The target is a GrpB family protein from Mammaliicoccus sciuri.

Target sequence: KGLIKIKKVNIEKYNLYWVNLFAKESNNIKSIFGDELHSIHHIGSTSIPHISAKPIIDIMPIVNNIDNVDKYNHDFEKFDYDVHGEYGIVNRRYFTKLDKETNKKLYHVHVYDCKDDKNINRHLAFRDFLIEFPEVAK

Starting nanobody, numbered sequentially along its chain: DVQLVESGGGLVQPGGSLRLSCAASESIRGVDFMAWYRQGPGEQRELVAVIFSSGTTPYADSVKGRFTISRDNAKNMVYLLMSNLRPEDTAVYYCNRNFGLPWGQGTQVTVSS

Predicted structure:
């Protein structure tokens, strides 16, 4: 059996402040999308209470029509986002923003069409399962 | 637009209890979470309690074991039961949800020293 080297990972204890960061940035994203925004969700590890995670806030805006999202790329850039297009997942739009103080990735934004049940349910089911069954998350 | 109105604050002695209420103008069923925040004199607003749609309720370390957040979806109400209150809990308390709606007036809690 080969030696598996575990990279040192910046993992932090669950911090309730992550919910606050999500809420504040959600307002920025709502201001970008306006009526295009269908709903917006905190996803990924920082959305799961009682687990340790990298301090990256994963945000999932759901829009009425994914084909309209590219129109907003410059608006995202005005909020200091990097625009990545689909970045490996067809019909997703992906944006990232760094924490200006630490220069580390702070926000990952995953945009999906409201009809994209597969991708939406994958993210929400993962989050909701681990919230409900914290013993599994540990 | 959803309106959130806080109430139930007041003057209480250390060790006492209060129940804060947050009335929503629209259904809170299906919202990812509701939360209580507080802002003390000269302080930044801080998050104290969250209730997720799953029912899971994380708390700030400063209030764990003393505060209980709950909700009543049928009444569109969120509550914060505060017990064993301390002078440092003195603050204006606000509720909000995962979209960060405009802040309401809040409800003042004053714990006499």

All structures and effects on binding described here come from computation, and none from experiment.

The first mutant carries N98W in the nanobody's CDR3 and is predicted to diminish binding sharply. N98 makes a hydrogen bond to the backbone of I40, in a target strand. With tryptophan there, the complex cannot be modelled reliably. The large ring probably neither fits nor reproduces the amide's bond, and N98 stays.

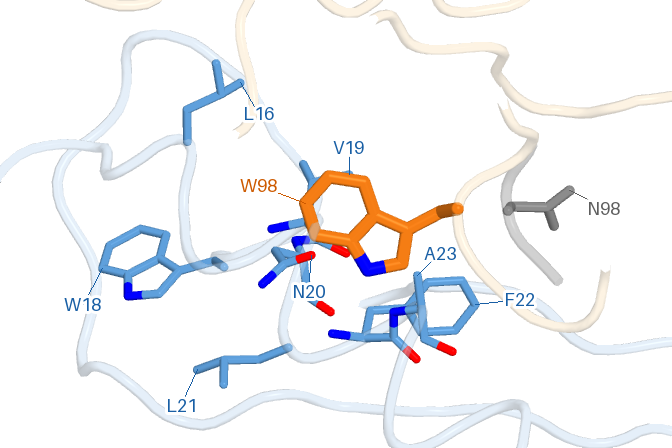
N98W laid onto the earlier pose near target V19, F22 and A23, with the old side chain gray, the new one orange and target residues blue. In every panel, a dashed line is a polar contact in that particular model; the discussion ignores those that don't recur across predictions.

D32Y, in CDR1, gives a predicted loss against the starting design. D32 lies against target H41, hydrogen-bonds to it and forms a salt bridge with target R127. The mutant has no dependable docked structure, but a neutral tyrosine cannot supply that salt bridge, which may account for the result. The aspartate is kept.

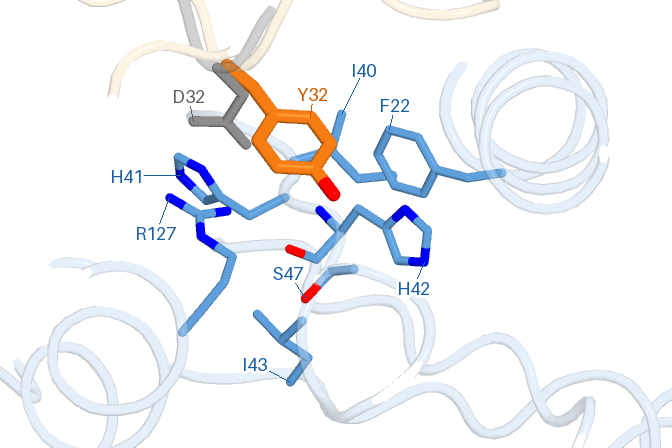
D32Y laid onto the earlier pose, with target H41 and R127 among the residues drawn.

Together, F52W in CDR2 and N98Q in CDR3 are predicted to boost binding. F52 touches only P49 in a target loop, whereas the larger W52 also reaches target S47, R127 and I131. Q98 gives up the backbone bond to target I40 and only grazes that residue, F22 and H41. Nanobody D32, F33 and G100 each lose a contact too. The wider reach of tryptophan plausibly outweighs these costs, though this mutant cannot separate the two mutations. Both enter the best design so far.

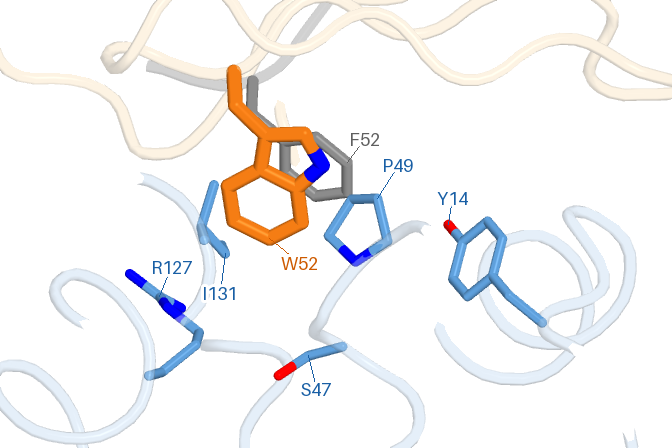
F52W with target Y14, S47, P49, R127 and I131.

The mutant combining W52M with F99H in CDR3 is expected to be a much weaker binder than the best design so far. It replaces both the ring spanning target P49 and I131 and the one resting on target K30 and I40, and no trustworthy pose emerges. Methionine lacks a broad flat face and histidine is smaller and more polar than phenylalanine, so either could be responsible. Neither is retained.

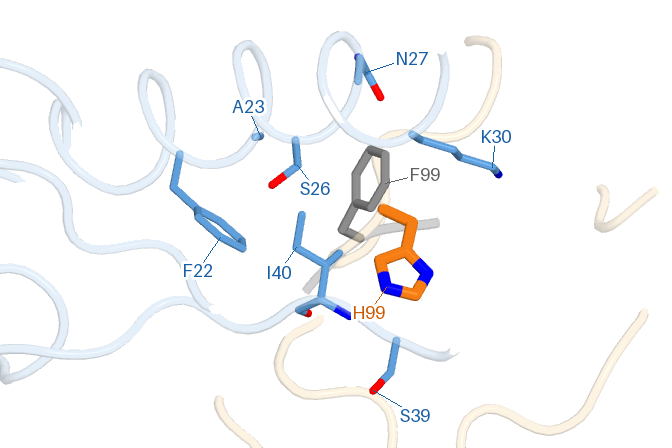
F99H with nearby target residues, including K30, S39 and I40.

D32K, in CDR1, is predicted to destabilize the complex severely. The mutation puts a positive charge where aspartate pairs with target R127 and bonds to H41. The model cannot place this mutant with any certainty, but losing the salt bridge is a likely cause, perhaps compounded by repulsion from the arginine. D32 remains.

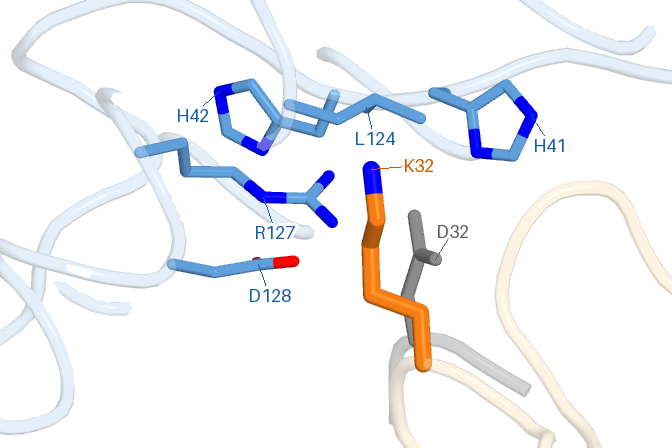
D32K laid onto the earlier pose near target H41, R127 and D128.

Pairing D32S with P58F in CDR2 brings a large predicted loss. S32 merely brushes target R127, D128 and I131, with neither the salt bridge nor the bond to H41. F58 touches only target L16, where proline also meets Y14 and P49. The nanobody shifts: W52 gains target V19 but leaves R127, and F99 comes away from K30 and I40. The blame cannot be divided between the mutations, and both are dropped.

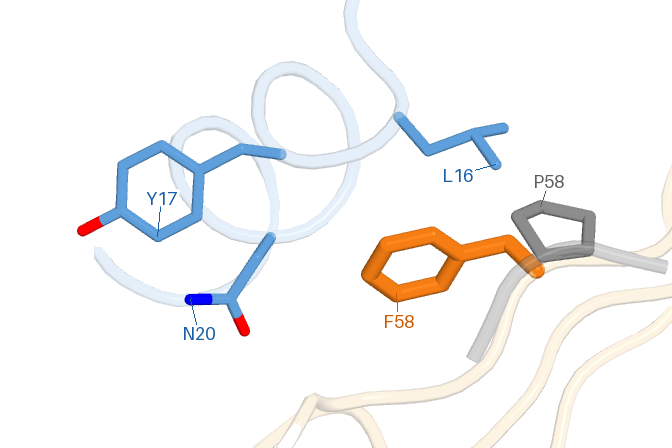
P58F near target L16, Y17 and N20, with the old binder laid onto the new pose.

Q98L, in CDR3, is expected to reduce affinity greatly. Q98 has only glancing contact with target F22, I40 and H41, yet the leucine mutant yields no credible complex. Such light contacts do little to explain the loss. Since tryptophan also fares poorly here, the position may need a polar amide beside the target strand. Glutamine stays.

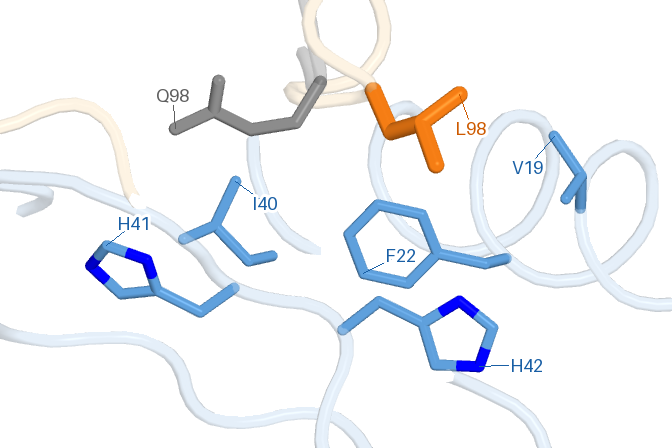
Q98L with target V19, F22, I40, H41 and H42.

With F33W in CDR1, the nanobody is expected to be a stronger binder. In the best design so far, F33 touches only target V19, while W33 covers both V19 and F22 on the same helix. Nanobody F99 also gains contact with target S39. The larger ring seems to fill this hydrophobic patch more completely, and the mutation is carried forward.

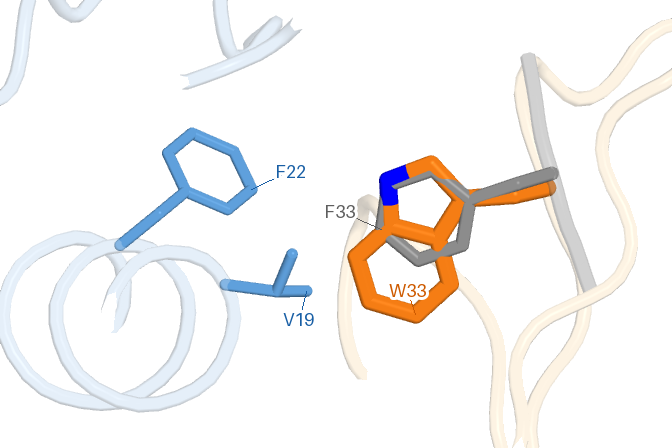
F33W with target V19 and F22.

T57E, in CDR2, is predicted to diminish binding. Neither threonine nor glutamate makes a lasting contact with the target here. The one recorded difference is in CDR3, where G100 loses a backbone hydrogen bond to target K30. The local contacts leave the result unexplained, and T57 is kept.

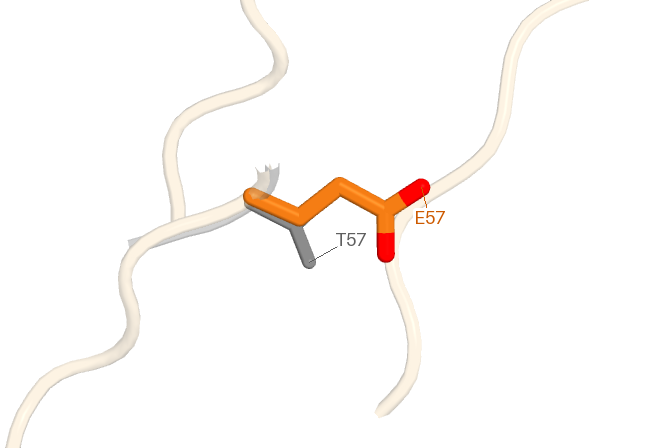
T57E, with no target residue close enough to be drawn.

For D32Q in CDR1, the predicted loss is large. Glutamine can make hydrogen bonds, but it is longer than aspartate and uncharged, and the mutant finds no convincing pose. Every replacement tried at this position removes the negative charge and accompanies a predicted loss, which suggests that the short carboxylate between target H41 and R127 anchors the interface. D32 stays.

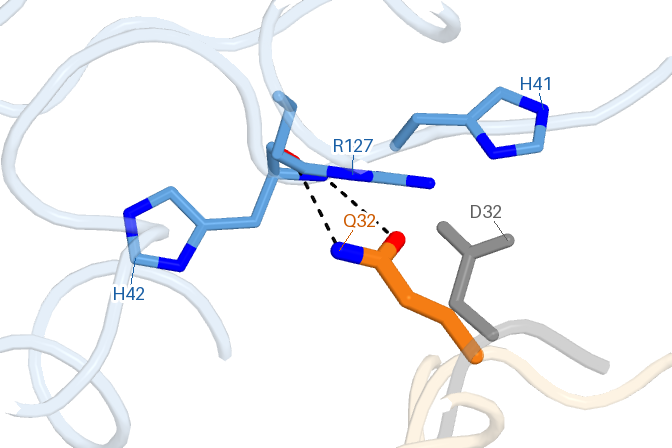
D32Q with target H41, H42 and R127.

W52F restores the original CDR2 residue and is predicted to destabilize the complex markedly. Phenylalanine still meets target P49 and I131 but no longer reaches S47 or R127. Nanobody D32 settles against target H41 and Q98 gains a bond to the I40 backbone, yet these do not compensate. This single mutation isolates the value of W52 and supports the idea that it drives the earlier predicted gain with N98Q. Tryptophan is retained.

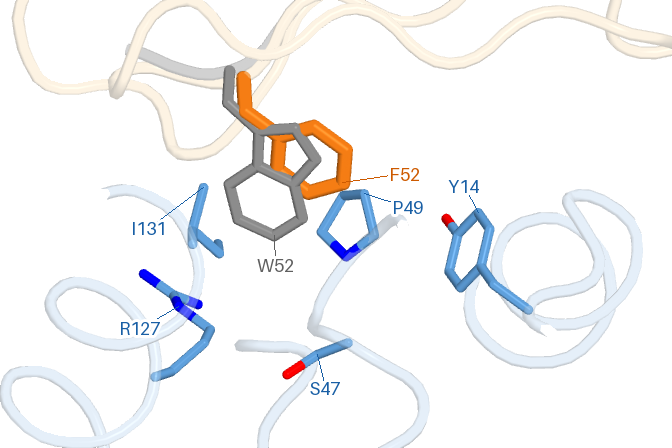
W52F with target Y14, S47, P49, R127 and I131.

G100N, in CDR3, is expected to enhance affinity. Glycine offers only its backbone, which hydrogen-bonds to target K30. Asparagine preserves that bond and adds one to target N27, a turn away on the same helix. A small amide appears well matched to this polar stretch, and N100 joins the best design so far.

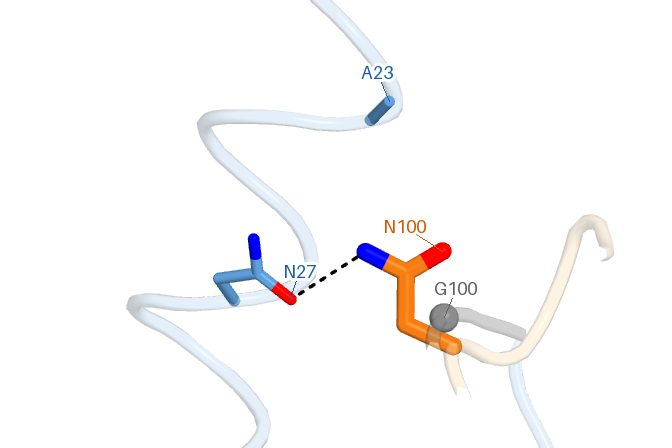
G100N with target A23 and N27.

The mutant with P58A in CDR2 and L101A in CDR3 shows a predicted gain. P58 sits against target Y14, L16 and P49, while A58 only skims Y14, L16 and H50. Position 101 has no persistent target contact with either side chain. Elsewhere, nanobody T57 gains a backbone hydrogen bond to target H50, W52 trades R127 for V19, and T56 loses I131. Removing proline may let CDR2 settle against the target loop, but neither mutation is tested alone. Both are carried forward.

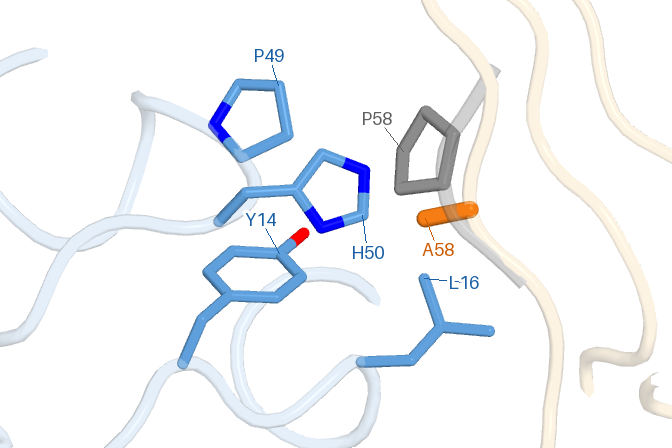
P58A with target Y14, L16, P49 and H50.

Q98Y, in CDR3, is expected to make a far weaker binder. Glutamine lightly touches target F22, S26, I40 and H41, whereas tyrosine presses on H41 alone. Nanobody D32 no longer lies against that histidine, and N100 loses its backbone bond to target K30. As with tryptophan and leucine, a bulkier or more hydrophobic side chain seems ill suited here, in this case disturbing contacts on either side. Q98 remains.

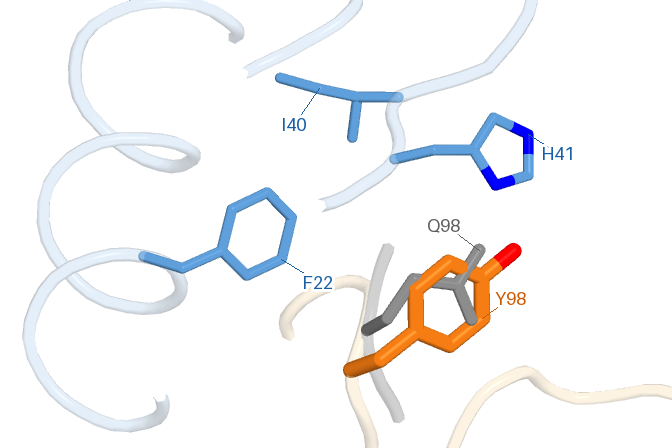
Q98Y with target F22, I40 and H41.

F99L, in CDR3, is predicted to reduce affinity. F99 covers target K30, L37, S39 and I40, but leucine keeps only K30 and I40. Nanobody N100 also loses its backbone bond to target K30, although T56 regains I131. The phenyl ring probably spans the space between the target's helix and strand better than a smaller side chain, so F99 stays.

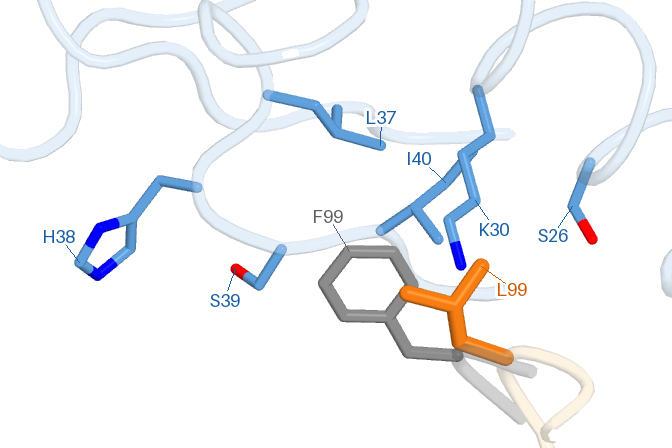
F99L with target S26, K30, L37, H38, S39 and I40.

The best design overall carries F33W, F52W, P58A, N98Q, G100N and L101A. Its interface is modelled with confidence, and it is expected to be a much stronger binder than the starting nanobody.

Final sequence: DVQLVESGGGLVQPGGSLRLSCAASESIRGVDWMAWYRQGPGEQRELVAVIWSSGTTAYADSVKGRFTISRDNAKNMVYLLMSNLRPEDTAVYYCNRQFNAPWGQGTQVTVSS

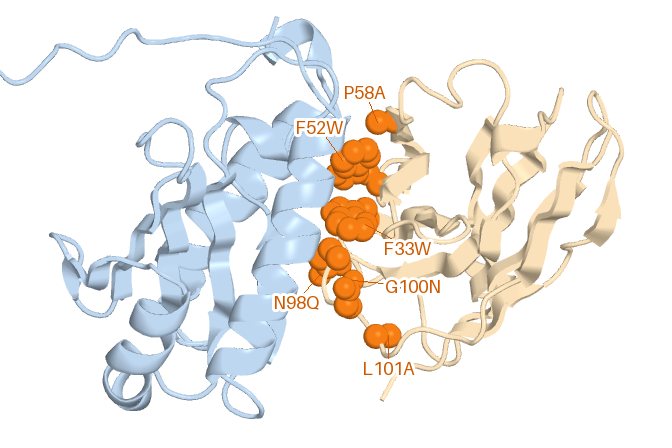
The final complex, with the target pale blue, the nanobody pale orange and the side chains that differ from the start as orange spheres.

Against this target, the predictions favor a charged anchor supported by broad aromatic contacts. Nanobody position 32 calls for aspartate, paired with target R127 and H41. Tryptophan is preferred at 33, over target V19 and F22, and at 52, across V19, P49 and I131. Phenylalanine at 99 covers target K30, L37, S39 and I40, while asparagine at 100 bonds to N27 and K30. Nanobody L47, V50 and T56 add contacts around target L16 and P49, though they are never varied. Alanines at 58 and 101 are supported only as a pair.

The predictions argue against removing or reversing the charge at 32, shrinking the rings at 52 and 99, and placing glutamate at 57. Position 98 does best with a modest polar amide, and aromatic or hydrophobic side chains there are best avoided, even though its contacts look slight.